Researcher: What surface of the target, a DUF3024 domain-containing protein from Burkholderiales, does the binder cover?

Modeller: Two helical stretches, their neighboring loops and a little of a strand. The patch mixes acidic and basic side chains with leucines, a valine and a proline.

Researcher: The binder is a nanobody, and both chains are numbered sequentially, without an antibody scheme.

The target is: MNAARAPRDLTLHRLERALKERVRYRFVQPTVLIDEQGYRVESPCCSRNVDSSGGTIAIALLKPPVGEHPCWTLCARDHQQQAWVEKERADQIEPLLDLLCLDSERQFWP

The starting binder is: QVQLQESGGGLVQAGGSLRLSCAASGSTSSIAYMGWYRQAPGKQREFVAISGSYRMDYAGSVKGRFTISRDNAKNTVYLQMNSLEPEDTAVYYCNVRANGRNYWGQGTQVTVSA

A model of the two together, with the target as the first chain:
């Protein structure tokens, strides 16, 4: 018997689970925010090159499929230009989660 | 707890090949990533290759020569190393990411003679 609950977001759950397995930047805990663009990954920042004040920084933006273009899109944050840079599109979310969490070329995590 | 058992290291002449293996046991139901790092004398440990379920990535210095693969039924990752060079000489470490934790093997020595 279930009490009334807030709506579940399966994409949020999958992203949060994947982030637990990320390879880099593990000394802080990232959070996922949902806005009109999609799922934004933010993290406390301790890097002087990104945010000297030690606040939060944007790491990644995962855009779900929309309209007539049913592809997932993963963007990285260009901190100098304060802009999102598209890195990859895929029909499935999983390859994008691997890209984000492996980050072998250091495109997402400082 | 995940336990790792590495094998396959050794001495080989330049141009030769070796295949490293790393078998994971214990609490293996949530393995996300398996990979290989290496550390040469006097240098920091460096990334070599890593495998997720859908993606494999390599360090630039080994692309085209090394191939990572996984046998998910055996929870075993392999590193096929071809066209070995003396600069590939290092201790190679298996790395497994599971259940929010990183597990490391004890390392296996690979020595490539000129």
């Amino acid at each position: 018997m279930n009490a009334a609950r807030a709506p579940r977001d399966l994409t949020l759950h999958r992203l949060e689970r994947a982030l637990k397995e990320r390879v880099r930047y593990r000394f802080v805990q990232p959070t996922v925010l949902i806005d009109e663009q999609g799922y934004r990954v933010e993290s406390p920042c301790c890097s002087r090159n990104v945010d000297s004040s030690g606040g939060t920084i944007a790491i990644a933006l995962l855009k779900p499929p929309v309209g007539e273009h049913p592809c997932w899109t993963l963007c990285a944050r260009d901190h100098q230009q304060q802009a999102w840079v598209e890195k990859e599109r895929a029909d499935q979310i999983e390859p994008l989660l691997d890209l984000l969490c492996l980050d072998s070329e250091r495109q997402f995590w400082p | 707890q995940v336990q790792l058992q590495e094998s396959g290291g050794g001495l080989v002449q330049a141009g030769g090949s070796l295949r490293l293996s790393c078998a994971a046991s214990g609490s293996t139901s949530s393995i996300a990533y398996m990979g290989w790092y290496r550390q040469a004398p006097g240098k920091q440990r460096e990334f070599v290759a890593i495998s997720g379920s859908y993606r494999m990535d390599y360090a630039g210095s080994v692309k085209g020569r090394f191939t990572i693969s996984r046998d998910n039924a055996k929870n075993t990752v392999y590193l096929q190393m071809n066209s070995l060079e003396p600069e590939d000489t290092a201790v190679y470490y298996c790395n497994v990411r599971a259940n929010g934790r990183n597990y490391w093997g004890q390392g296996t020595q690979v020595t490539v003679s000129a």

Modeller: All structures and binding changes here are computational predictions, not measurements. Each step is compared with the incumbent, the best design so far. For now that is the starting binder, whose position on the target is uncertain.

Researcher: What does Y33F+R97Q do, in the binder's CDR1 and CDR3?

Modeller: It gives a poorer predicted binder. The replacements remove a hydroxyl and a positive charge, but neither design is placed reliably, so I can't trace the loss to a contact or to either change.

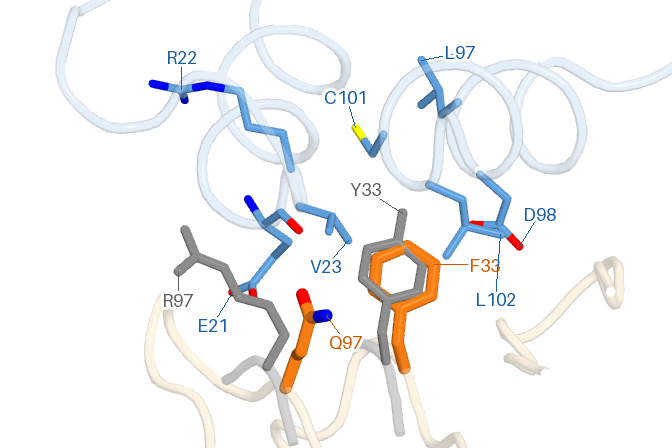
Y33F+R97Q near target E21, V23 and L102, with old side chains gray, new ones orange and target residues blue. In every panel, a dashed line is a polar contact in that particular model; some don't hold up in repeat predictions, and the text doesn't count them.

Researcher: And R97D on its own?

Modeller: Predicted affinity falls. Reversing the charge still leaves the binder without a dependable placement. The arginine may be useful, though no contact shows why at this stage.

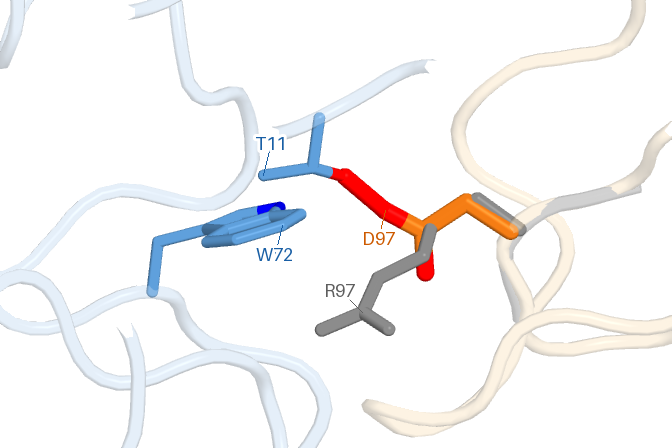
R97D with target T11 and W72, the old binder laid onto the new pose.

Researcher: What about N99S, also in CDR3?

Modeller: It scores level with the incumbent. One small polar side chain replaces another, the binding geometry remains unresolved, and we keep the starting sequence.

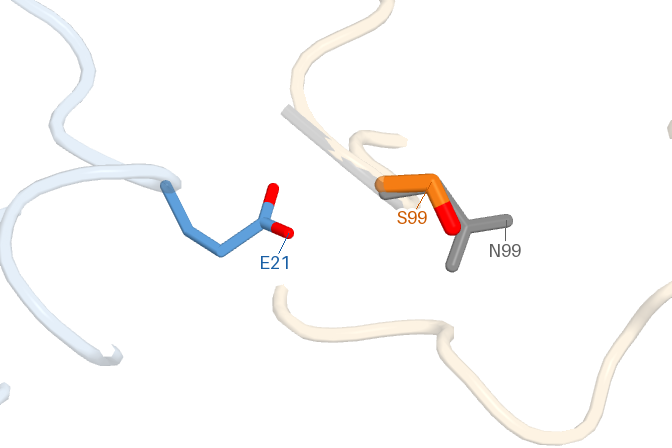
N99S beside target E21.

Researcher: How does G52P+N102Q fare, in CDR2 and CDR3?

Modeller: The pair is computed to be unfavorable. Proline restricts a backbone that glycine leaves flexible, and glutamine lengthens an amide side chain. With no trustworthy complex before or after, either could be responsible.

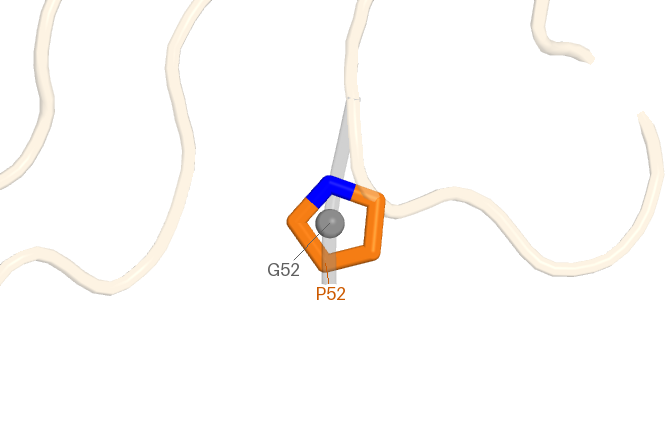
G52P, with the old binder laid onto the new pose and no target residue close enough to draw.

Researcher: What happens with S53R in CDR2?

Modeller: This is a better predicted binder, and it becomes the incumbent. The binder now settles into a defined position, with R53 making a backbone hydrogen bond to target D98. A positive charge might suit the acidic helix there, but no salt bridge from R53 appears, so the contact doesn't fully explain the gain.

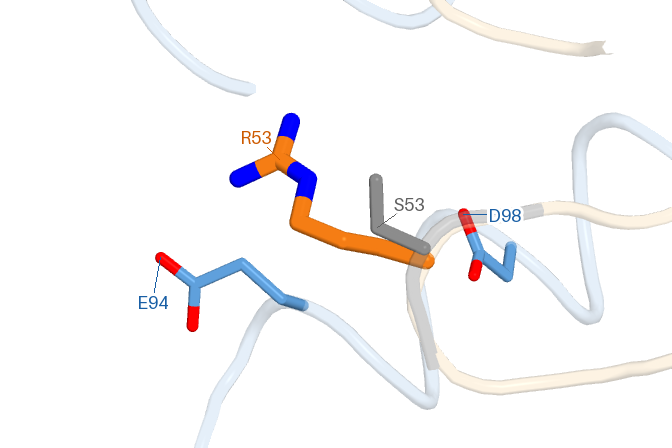
S53R with target E94 and D98.

Researcher: With R53 carried forward, what does G52Y do next door?

Modeller: Predicted affinity falls sharply. The binder's G52 only grazes target D98 and L102, and with tyrosine there the placement becomes uncertain again. A rigid aromatic ring may fit poorly so close to the helix.

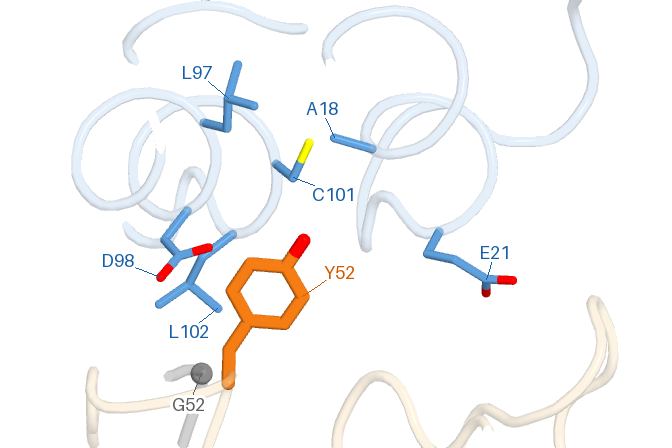
G52Y among target E21, D98, C101 and L102.

Researcher: And G52E?

Modeller: That scores below the incumbent, and the complex is again ill defined. Where glycine has just a light contact, glutamate would bring a negative charge toward target D98, so repulsion is a plausible cause.

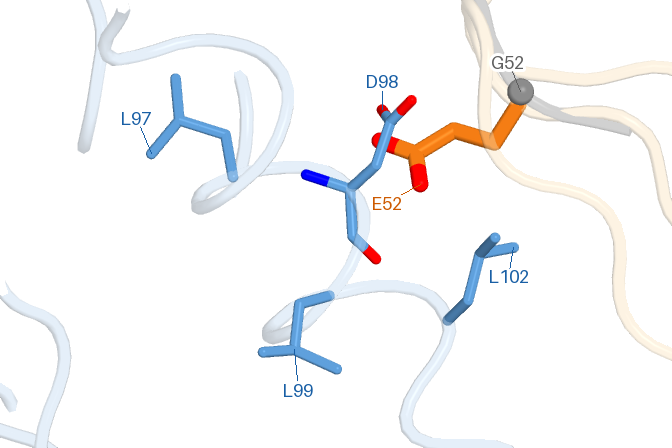
G52E near target D98 and L102, the variant laid onto the earlier design's pose.

Researcher: What about Y54N, further along CDR2?

Modeller: It makes a much poorer predicted binder. Y54 rests against target E94 and P95 and forms a backbone hydrogen bond to D98, whereas the asparagine variant finds no reliable position. Aromatic rings often sit well against proline, and I infer that the small amide can't supply that broad surface.

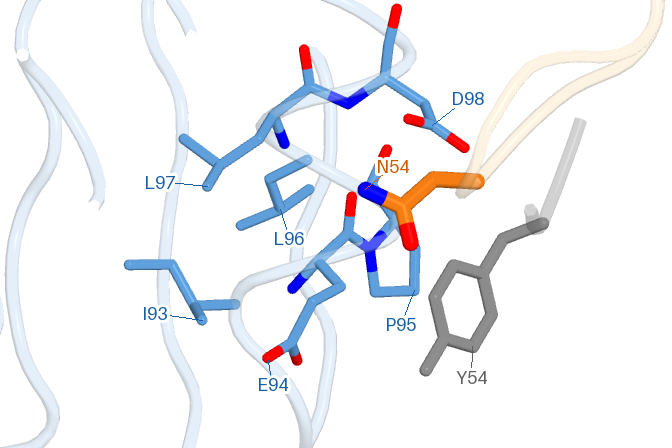
Y54N near target E94, P95 and D98, the variant laid onto the earlier design's pose.

Researcher: How does R53S+D57S compare, both in CDR2?

Modeller: Predicted affinity is essentially unchanged, so the incumbent stays. S53 makes the same backbone hydrogen bond to target D98 as arginine does. S57 keeps the aspartate's hydrogen bond to target S104, though it loses the packing against that residue. Arginine at 53 is therefore not required for this binding mode, at least alongside S57.

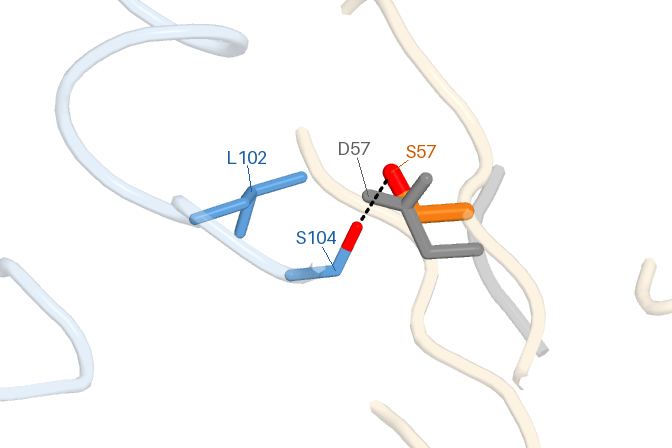
D57S with target L102 and S104.

Researcher: Then what does R53I do?

Modeller: It is computed to be unfavorable. The complex loses definition, and the hydrogen bond to target D98 can no longer be assigned. Since both arginine and serine can support that bond, isoleucine's branched, nonpolar side chain may suit this loop or its acidic surroundings less well.

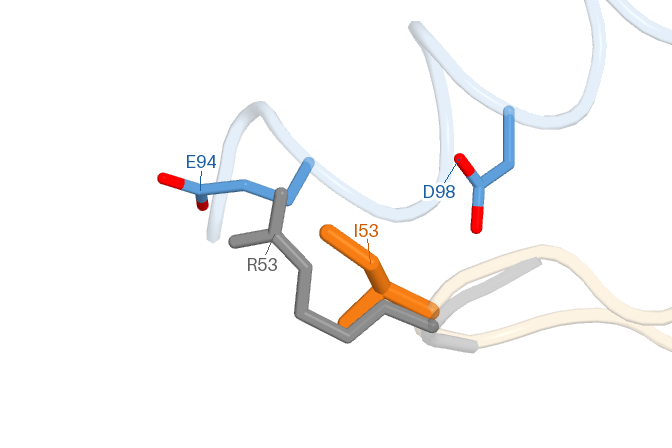
R53I with target E94 and D98.

Researcher: What about G52Y+R55F, both in CDR2?

Modeller: The pair scores far below the incumbent. The binder's R55 forms a salt bridge with target E88 and lies against D98 and L99, while G52 skims the helix. The variant has no dependable placement. Phenylalanine can't make that salt bridge, but G52Y alone already causes a large predicted loss, so this says little about R55F.

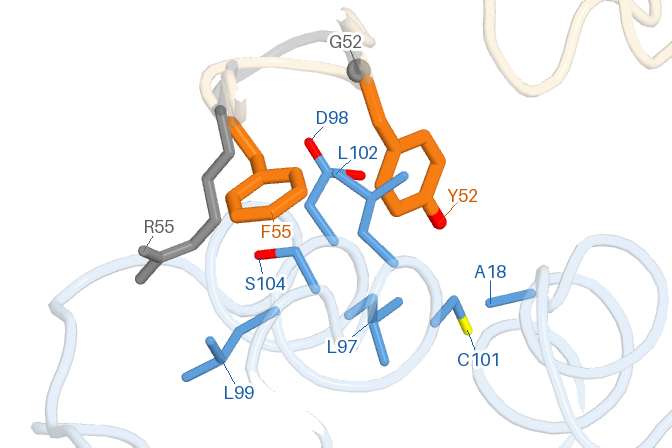
G52Y+R55F near target D98, L99 and L102, the variant laid onto the earlier design's pose.

Researcher: Back in CDR3, how does A98K+N99Y fare?

Modeller: Predicted affinity drops steeply. The binder's A98 brushes target E21, and its N99 makes a backbone hydrogen bond to the same glutamate. Lysine might seem a natural partner for E21, yet the variant isn't placed reliably. Two larger side chains may disturb the loop's approach, though I can't separate their effects.

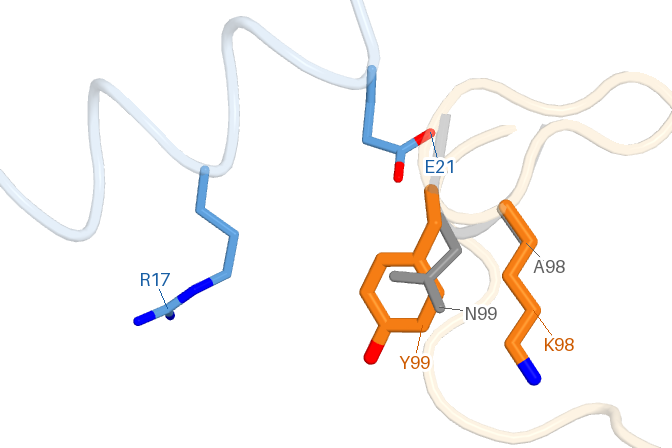
A98K+N99Y with target R17 and E21.

Researcher: What does G52I give?

Modeller: A far poorer predicted binder. Glycine's slight contact with target D98 and L102 gives way to an uncertain complex. Isoleucine could in principle pair with the leucine, but it branches close to the backbone and offers the aspartate no polar partner, which may be the difficulty.

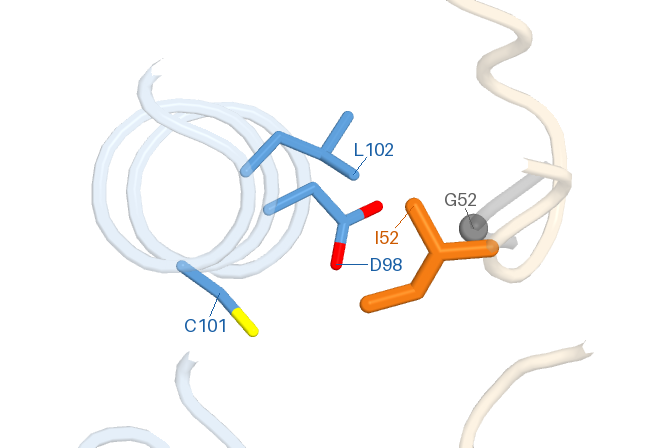
G52I with target D98, C101 and L102.

Researcher: And Y33L+A98H, in CDR1 and CDR3?

Modeller: That combination scores below the incumbent. The binder's Y33 nestles against target E21, C101 and L102, and its A98 lies at the edge of E21. With both replaced, the position becomes unclear. Losing the tyrosine's ring or adding bulk at 98 could each account for it.

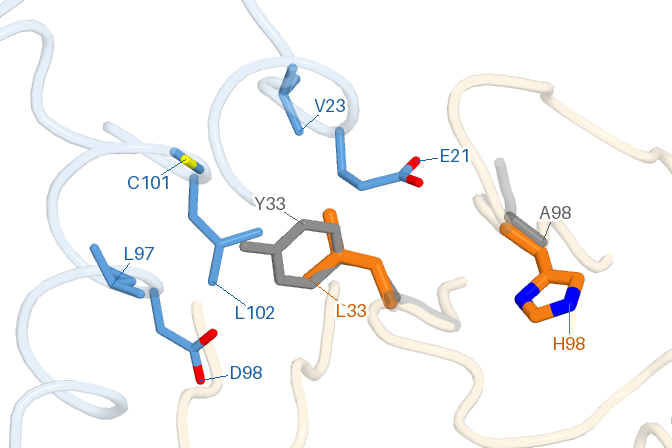
Y33L+A98H near target E21, C101 and L102, the variant laid onto the earlier design's pose.

Researcher: What happens with N102D in the binder's CDR3?

Modeller: Predicted affinity rises, and N102D joins S53R in the incumbent. The asparagine has no consistent contact with the target, while the aspartate forms a salt bridge with target R26. The two side chains are nearly the same shape, so the added negative charge is the likely source of the gain.

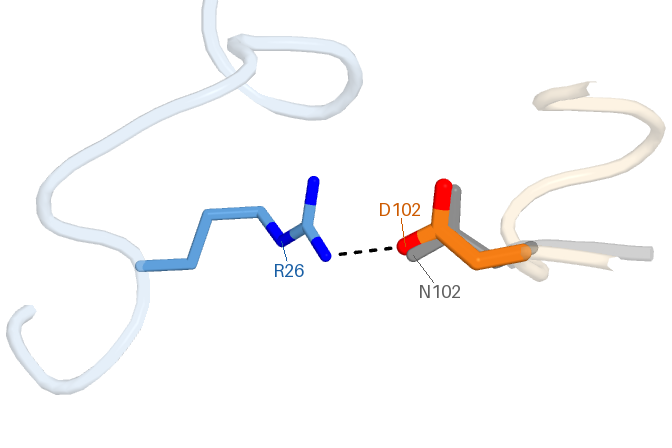
N102D with target R26.

Researcher: How does R55Y in CDR2 fare on that background?

Modeller: It is computed to be unfavorable. Tyrosine retains the packing on target D98 and L99 and the backbone hydrogen bond to D98, and it reaches P95 too, but the salt bridge with E88 goes. Elsewhere, binder D57 loses its hydrogen bond to target S104, and binder D102 its salt bridge with R26. The extra nonpolar contact apparently doesn't repay those polar losses.

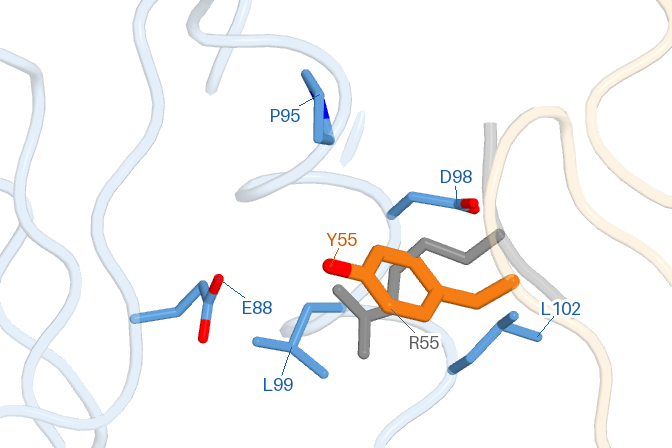
R55Y with target E88, P95, D98 and L99.

Researcher: And G52R+R55Y, both in CDR2?

Modeller: This is a much better predicted binder and takes over as the incumbent. Where glycine hardly meets the target, R52 forms a salt bridge with D98, hydrogen bonds to the backbone of E21, and lies along D98, C101 and L102. Y55 covers target P95, D98 and L99, giving up the arginine's salt bridge with E88 and backbone hydrogen bond to D98.

The surrounding contacts shift too. Binder I50 moves from target L102 to V23, and binder D57 gains a salt bridge with R24 and packing on L102. Binder Y33 leaves L102, and binder F47 leaves target S104.

Since R55Y alone scores below the same incumbent, G52R makes the difference in this pair, although we don't see it without Y55. I infer that arginine succeeds where tyrosine, isoleucine and glutamate don't because its flexible stem can follow the nonpolar surface while its positive tip meets the aspartate.

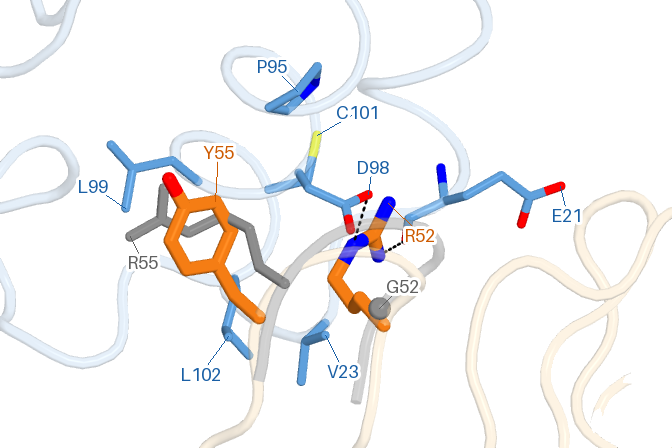
G52R+R55Y with target E21, P95, D98, L99, C101 and L102.

Researcher: Which design is best overall?

Modeller: The one carrying G52R+S53R+R55Y+N102D. It scores far above the start, and its predicted interface is moderately confident.

Its sequence is: QVQLQESGGGLVQAGGSLRLSCAASGSTSSIAYMGWYRQAPGKQREFVAISRRYYMDYAGSVKGRFTISRDNAKNTVYLQMNSLEPEDTAVYYCNVRANGRDYWGQGTQVTVSA

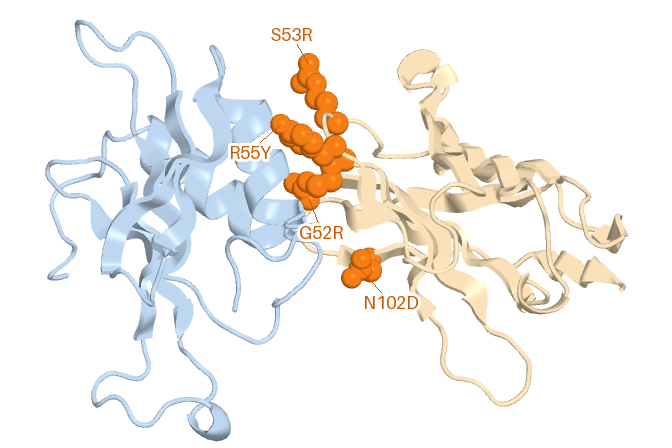
The whole final complex, with the target pale blue, the binder pale orange and side chains that differ from the start as orange spheres.

Researcher: So what does this target want from a binder?

Modeller: The predictions favor a CDR2 built around target D98. That means a long, flexible, positive side chain at binder position 52, backbone hydrogen bonds from 53 and 54, and an aromatic ring at 54 against target E94 and P95. Position 53 accommodates arginine, or serine alongside S57. Tyrosine at 55 covers target P95 and L99, but is favored only in the company of R52.

On the neighboring surface, they favor acidic partners for the target's arginines, with binder D102 meeting R26 and binder D57 meeting R24. Binder Y33 and I50 cover target V23, and Y33 also hydrogen bonds to R26. Target E21 receives a salt bridge from binder R97, despite that arginine's closeness to the like-charged R26, and backbone hydrogen bonds from binder N99 and G100.

The predictions argue against tyrosine, isoleucine or glutamate at binder position 52, isoleucine at 53, asparagine at 54 and aspartate at 97. Enlarging the binder's 98 and 99 together is also disfavored, though that evidence doesn't say which position needs to stay small.